Q: The target is small ribosomal subunit protein bS6 from Chloroflexota.

Target sequence: MRVRNYELMYIIDPRAGGDEEYAAITDRVNGFITSAGATIADGEPLAPTGRRKLAYPIRHNSQDLTEGFYVFSQFQAEPQQIRVIERDIKLTESIMRYLLTVNE

Starting minibinder: QEESLLEKIMRMIAYMEITDELLAEGVSDEEAKKRIKERLKGYSPKIIRRGFKIFRAARRGNATGTVEDDDDQ

A model of the two together, with the target as the first chain:
């Protein structure tokens, strides 16, 4: 198995709360990554401060939302670890949408 | 030159936005390729191809969070 660089963007439900709740969810996702054995890359994402208008509404918890709080993360992981991380993200209700890609 | 942190963020946002837009409109593959190439103008062909793969995976109902390693095209 091969360690690879991954990029993760996820969108937090803006109704989850204020900056404290966004930080809590971000910390929880970072915990998913490190608990799986992956290594978070250095650097501050620029997007965590950005509520952004969505190109199209996202239906979440029976509501159509037009905004979201974007968080970007980079980490190094093996494919087995990615499966665990992705599962944990999918189970996090406050995360409306995510995209996880390999960066070679 | 190396992709900056901001460029990576904007690329990921672009992937997500164009995918959701195209799914809502129900466009053909031909139109999707054109629109994705436009949205990602200035990026490498590899990044543009990945954008289209992300769109197709999402349309098929596959998890939109993971793109298989397919750089042999």
């Amino acid at each position: 198995m091969r360690v690879r660089n991954y990029e993760l963007m996820y969108i937090i439900d803006p109704r989850a709360g204020g900056d404290e709740e966004y930080a809590a969810i971000t910390d929880r996702v970072n915990g998913f990554i490190t608990s799986a054995g992956a290594t978070i890359a250095d650097g501050e994402p620029l997007a965590p401060t950005g509520r952004r208008k969505l190109a199209y509404p996202i239906r979440h918890n029976s509501q159509d939302l037009t905004e979201g709080f974007y968080v970007f993360s980079q980490f190094q992981a093996e494919p087995q670890q990615i499966r665990v991380i992705e599962r944990d993200i999918k189970l996090t209700e406050s995360i409306m949408r995510y995209l996880l890609t390999v960066n070679e | 030159q190396e992709e900056s942190l901001l460029e990576k963020i904007m690329r990921m946002i672009a992937y997500m936005e164009i995918t959701d837009e195209l799914l809502a409109e129900g466009v053909s593959d031909e139109e999707a390729k054109k629109r994705i190439k436009e949205r990602l103008k200035g990026y490498s062909p590899k990044i543009i191809r990945r954008g289209f793969k992300i769109f197709r995976a999402a349309r098929r109902g596959n998890a939109t969070g993971t793109v298989e390693d397919d750089d042999d095209q």

All structures and binding outcomes here are computed predictions, untested by experiment.

The first candidate changes binder Leu6 to Lys and Met16 to Ser. What happens?

A: Both sit in helix 1. Leu6 has no steady partner, while Met16 nestles among target Met9, Ile11, Arg97, Tyr98 and Leu99. The candidate ranks worse than its parent, the starting design. Ser16 only grazes target Met9, so lost hydrophobic packing is the likely cause, though Lys6 may contribute.

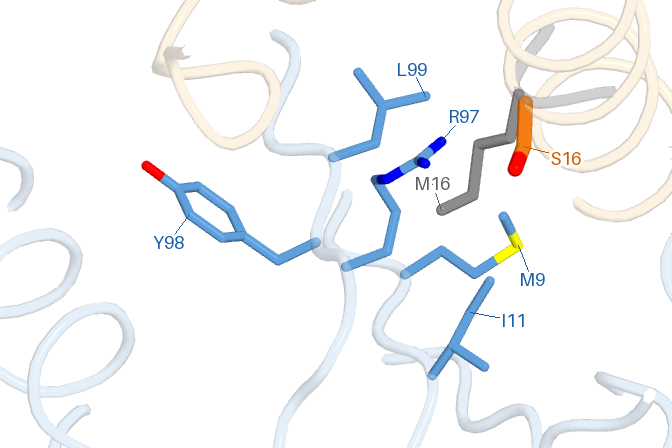
Binder Met16 to Ser, with the old side chain gray, the new one orange, and target residues including Met9, Ile11 and Leu99 blue. Here and below, any dashes link polar atoms that lie close in one sampled model; the description keeps to bonds found in a majority of the models.

Q: What about Tyr15 to Lys and Glu25 to Leu in the same helix?

A: Tyr15 rests against target Leu99, and Glu25 brushes target Tyr56. Predicted binding is weaker, so the parent stays. Both replacements keep those contacts, but lysine may cover a leucine less well than an aromatic ring does.

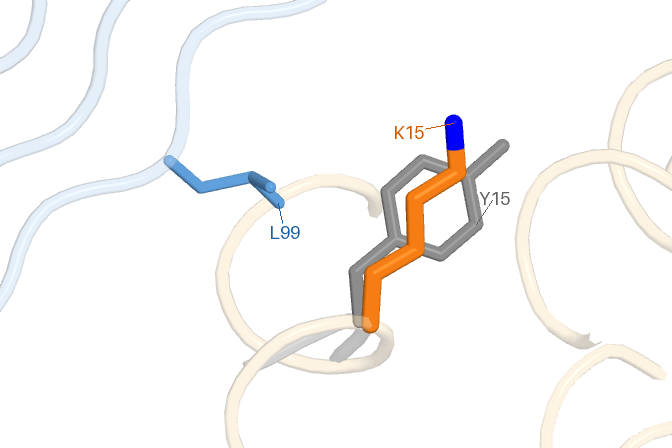
Binder Tyr15 to Lys beside target Leu99.

Q: And Met12 to Pro with Glu21 to Gln?

A: Met12 reaches from helix 1 to target Glu7, Leu8, Met9, Phe72 and Leu99, while Glu21 leans on target Tyr56. This candidate comes out behind in the prediction. Pro12 retains only target Met9 and Phe72, and Gln21 hardly reaches its partner. Proline probably fills less space and strains the helix.

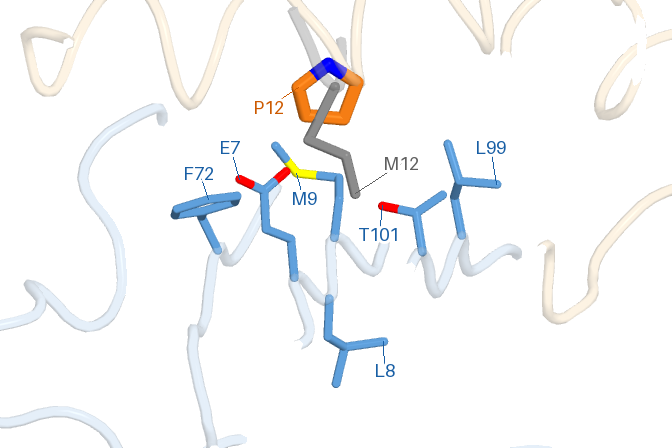
Binder Met12 to Pro among target Glu7, Met9, Phe72 and Leu99.

Q: How do Glu17 to Tyr and Asp71 to Glu fare?

A: Glu17 lies against target Ala55, while Asp71, in the binder's tail, has no lasting contact. The pair ranks far worse. The binder cannot be placed reliably, so contacts cannot explain the result.

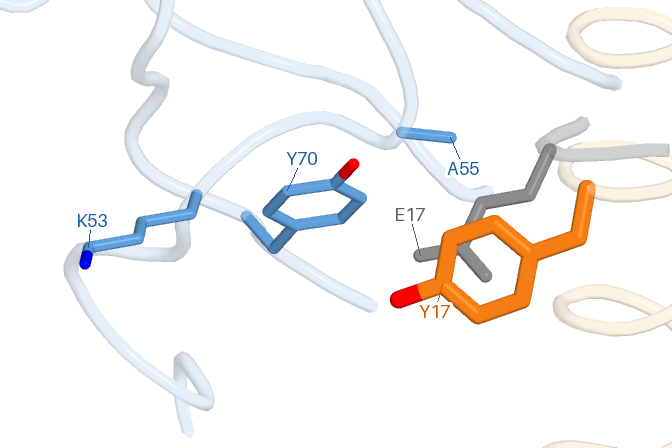
Binder Glu17 to Tyr near target Lys53, Ala55 and Tyr70.

Q: What follows from Arg11 to Val, Glu25 to Ile, Lys46 to Ile and Asp69 to Glu?

A: Arg11 forms a salt bridge with target Glu7, as Lys46 in helix 3 does with target Glu104. Glu25 skims target Tyr56, and Asp69 has no regular partner. The predicted effect is negative. The new hydrophobic residues make no steady contact, while Glu69 pairs with target Arg4 but approaches the like charge of Glu104. The lost bridges may outweigh the gains, which include one between binder Lys8 and target Glu7.

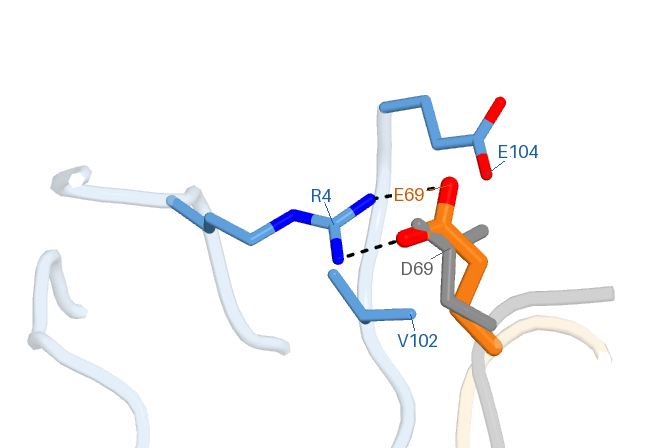
Binder Asp69 to Glu with target Arg4, Val102 and Glu104.

Q: What of Ile9 to Phe, Glu25 to Val, Gly65 to Tyr and Asp69 to Ser?

A: Ile9 contacts target Phe72, and Gly65, in the binder's strand, shares a backbone hydrogen bond with target Leu100. The other two touch little or nothing. The candidate is far inferior by the score, with no dependable bound arrangement. The bulky rings might crowd the interface, but that is conjecture.

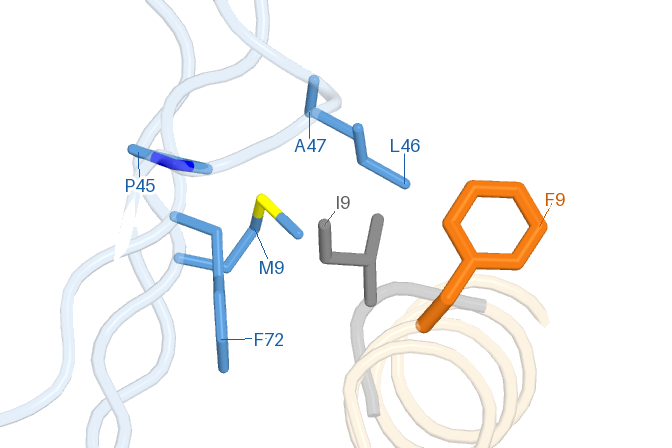
Binder Ile9 to Phe, overlaid on the parent's pose, near target Met9, Leu46 and Phe72.

Q: Do Ile13 to Leu and Glu17 to Asp make a difference?

A: Ile13 sits against target Met9, Arg52 and Tyr70, and Glu17 against target Ala55. The ranking is essentially unchanged, and the starting design remains the parent. Both replacements keep the same partners, presumably because they preserve hydrophobic and acidic character, respectively.

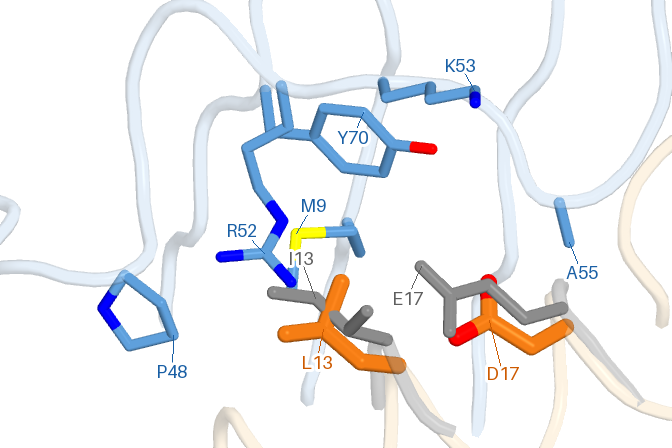
Binder Ile13 to Leu and Glu17 to Asp facing target Met9, Arg52, Ala55 and Tyr70.

Q: What about Lys46 to Arg with Asp69 to Ser?

A: Lys46 pairs with target Glu104, and Asp69 lacks a steady contact. This candidate ranks better and becomes the parent. Arg46 only brushes target Asn103 and Glu104, and Ser69 grazes target Tyr6 and Val102. Elsewhere, binder Thr64 gains a backbone hydrogen bond to target Tyr98, and binder Val67 meets target Glu86, which loses its bond to binder Thr66. A less acidic tail may settle more easily, though neither mutation is isolated.

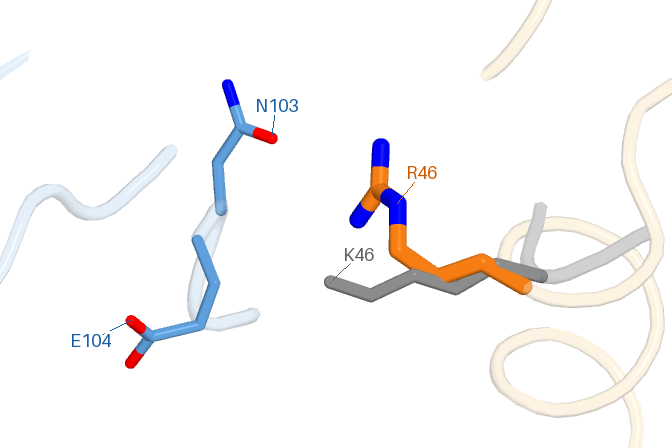
Binder Lys46 to Arg beside target Asn103 and Glu104.

Q: And Asp20 to Glu with Glu68 to Leu?

A: Asp20, in helix 1, forms a salt bridge with target Arg97. The backbone of Glu68 bonds to target Leu100 and Val102. Predicted binding is stronger, and both mutations carry forward. Those interactions persist, while Glu20 also reaches target Ile58 and Leu68 lies against target Thr101. Extra packing with the polar links intact plausibly explains the gain.

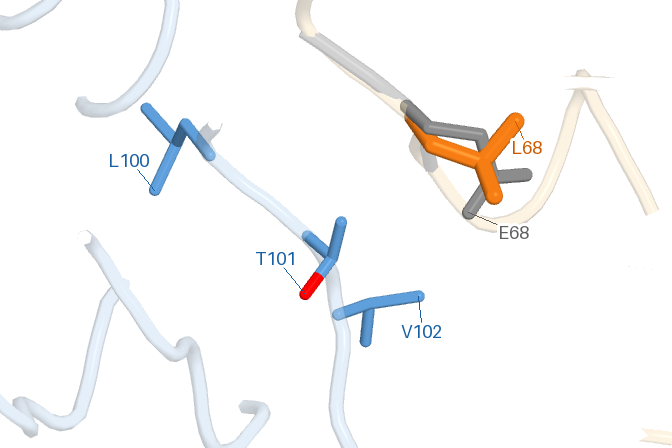
Binder Glu68 to Leu along target Leu100, Thr101 and Val102.

Q: How about Leu6 to Glu, Glu20 to Gln, Ala63 to Ser and Val67 to Ala?

A: Glu20 engages target Ile58 and Arg97, and Val67 meets target Glu86 and Leu100. Leu6 skims target Leu46 and Pro48, as Ala63 does target Arg97. The candidate is inferior by the score. Neutral Gln20 gives up the salt bridge and turns to target Tyr56, a likely cost. Glu6 has no steady contact, and the other two keep their partners.

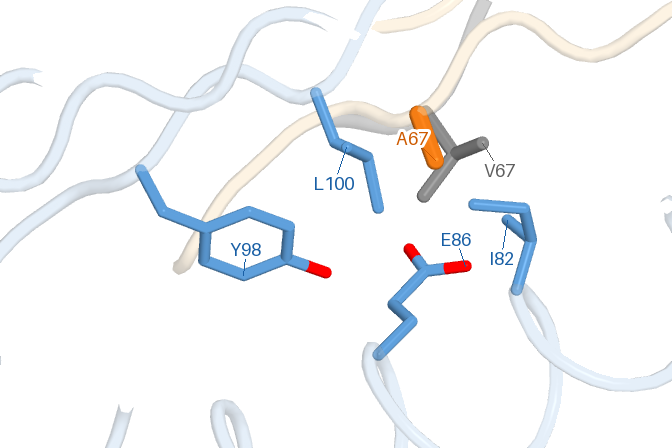
Binder Val67 to Ala near target Ile82, Glu86, Tyr98 and Leu100.

Q: What do Leu5 to Phe and Thr66 to His do?

A: Leu5, early in helix 1, touches target Leu46 and Phe72. Thr66 rests on target Leu99 and pairs backbones with Tyr98 and Leu100 on either side. The predicted effect is negative. Phe5 finds target Glu44, Phe72 and Gln74, but His66 loses its backbone bonds, and neighboring ones go too. A loosened strand is the probable reason.

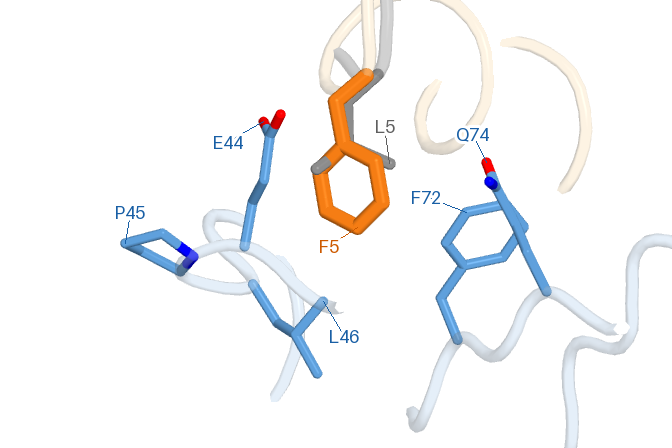
Binder Leu5 to Phe among target Glu44, Leu46, Phe72 and Gln74.

Q: What about Arg46 to Lys, Ile54 to Val, Thr64 to Asn and Leu68 to Glu?

A: In helix 3, Arg46 grazes target Glu104 and Ile54 covers target Leu99. Thr64 and Leu68 bond to the target's backbone, with Leu68 also touching target Thr101. This set ranks worse. The backbone bonds survive, but Glu68 loses that side contact, Lys46 has no steady partner, and binder Val67 leaves target Leu100. Val54 keeps its contact. Thinner packing may be responsible.

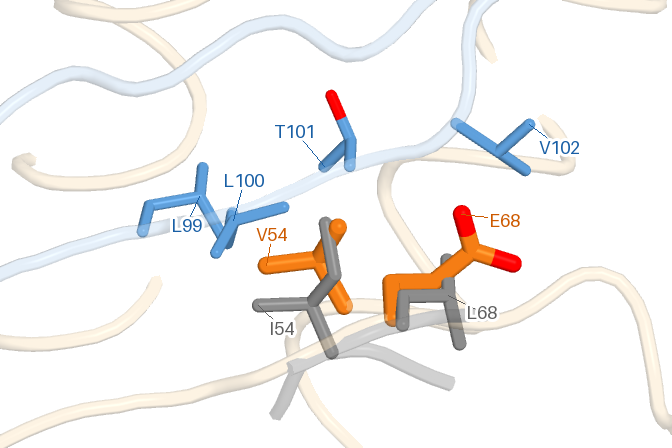
Binder Leu68 to Glu and Ile54 to Val along target Leu99 through Val102.

Q: And Glu17 to Ile with Glu20 to Leu?

A: In this parent, the glutamates form salt bridges with target Arg52 and Arg97, respectively. Predicted binding is much weaker. Ile17 still touches target Ala55 and Leu20 lies against target Arg97, but both bridges vanish, suggesting that these arginines need acidic partners.

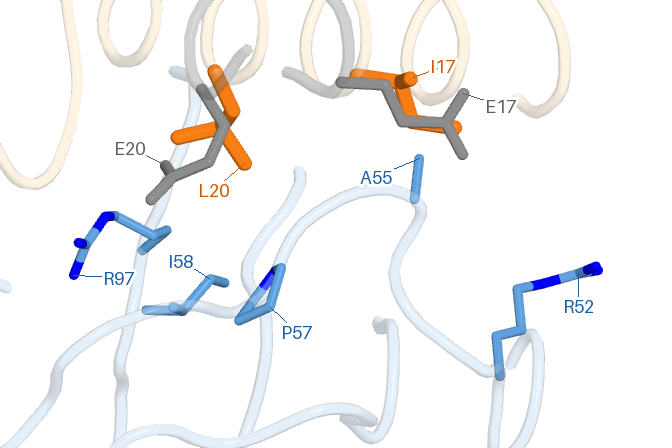
Binder Glu17 to Ile and Glu20 to Leu with target Arg52, Ala55, Ile58 and Arg97.

Q: How do Glu21 to Arg and Ile54 to Asp compare?

A: Glu21 hydrogen-bonds to target Tyr56, and Ile54 sits on target Leu99. The candidate comes out far behind in the prediction. Both partners remain in contact, but the hydrogen bond goes, as do backbone bonds from binder Thr64, Thr66 and Leu68. Placing a charge against the target's leucine may unsettle the adjacent strand.

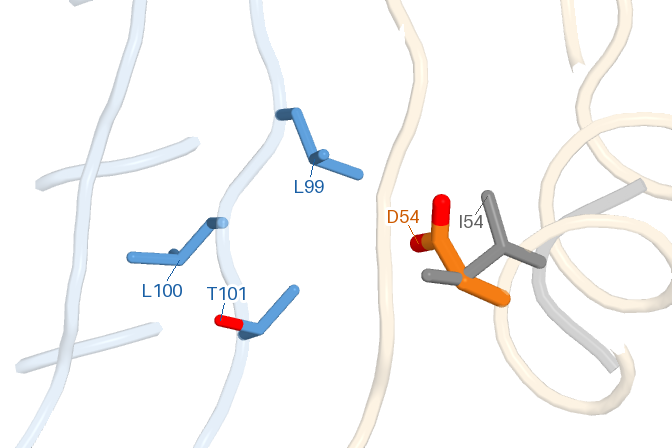
Binder Ile54 to Asp beside target Leu99, Leu100 and Thr101.

Q: What happens with Lys8 to Asp and Thr64 to Ile?

A: Lys8 touches target Phe72 and hydrogen-bonds to target Gln74, while Thr64 pairs backbones with target Tyr98. The prediction is about level, so the parent stays. Asp8 keeps its contacts but nears the like charge of target Glu7, and Ile64 trades its bond for contact with target Leu99. The binder shifts, bringing its Arg50 to target Asn103, so gains and losses may cancel.

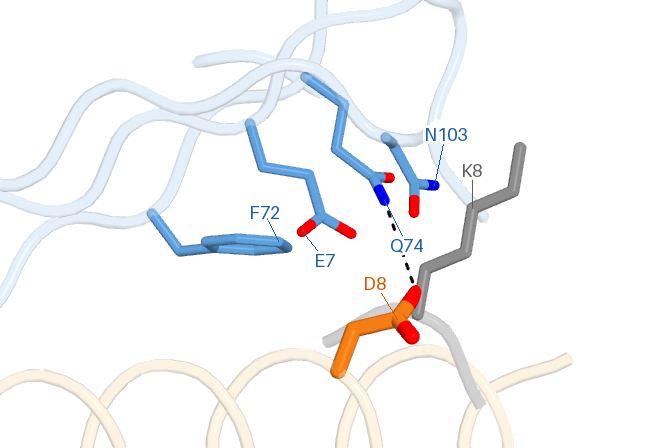
Binder Lys8 to Asp near target Glu7, Phe72 and Gln74.

Q: What about Gly61 to Asn, Ala63 to Gly, Thr64 to Asn and Gly65 to Ala?

A: These run from a loop into the binder's strand. Gly61 has no steady partner, Ala63 brushes target Arg97, and Thr64 bonds to target Tyr98, which Gly65 skims. The candidate comes out ahead in the prediction and becomes the parent. Asn61 and Asn64 hydrogen-bond to target Tyr98. Ala65 takes over backbone pairing with target Tyr98 and Leu100 from binder Thr66, which now bonds to target Glu86. This realignment probably helps, though no single mutation can be credited.

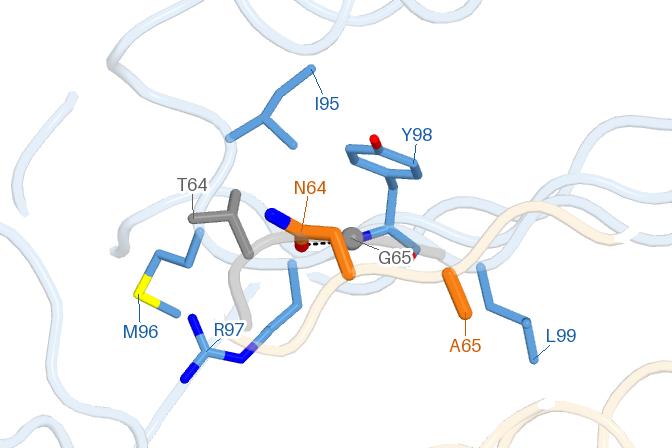
Binder Thr64 to Asn and Gly65 to Ala beside target Arg97, Tyr98 and Leu99.

Q: Which design is best overall?

A: That last candidate, which ranks far better than the start and has a confidently predicted interface. It carries Asp20 to Glu, Lys46 to Arg, Gly61 to Asn, Ala63 to Gly, Thr64 to Asn, Gly65 to Ala, Glu68 to Leu and Asp69 to Ser.

Final sequence: QEESLLEKIMRMIAYMEITEELLAEGVSDEEAKKRIKERLKGYSPRIIRRGFKIFRAARRNNGNATVLSDDDQ

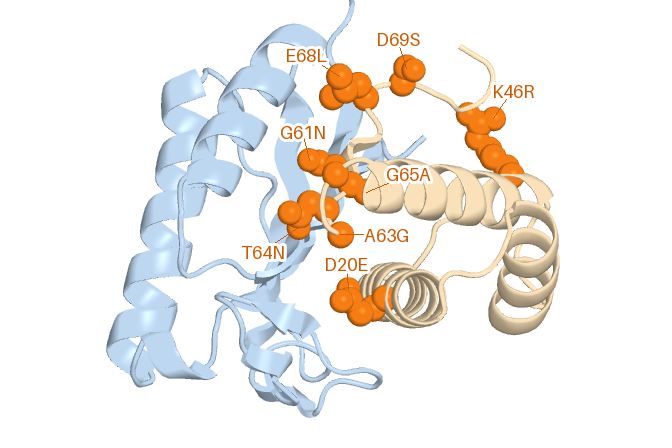
The final complex, with the target pale blue, the binder pale orange and side chains that differ from the start as orange spheres.

Q: What does this target want from a binder?

A: The predictions favor hydrophobic cover for the target's sheet around Met9, Phe72 and Leu99. Binder Met12 and Met16 are central, supported by Leu5, Ile9, Tyr15, Ile54 and either Ile or Leu at 13.

Around that patch they favor complementary charges: acids at binder positions 17 and 20 for target Arg52 and Arg97, and basic residues at 11 and 46 for target Glu7 and Glu104. They also favor a binder strand paired with target Tyr98 through Val102, with a small residue at 65, hydrogen-bonding residues just before it and Leu68 beyond, which ends up against target Ile82 and Arg83.

Because the mutations come in groups, individual preferences are inferences. Still, the predictions argue against proline at binder position 12, a small polar residue at 16, uncharged residues at 17 and 20, a charge at 54, and bulky rings at 65 or 66.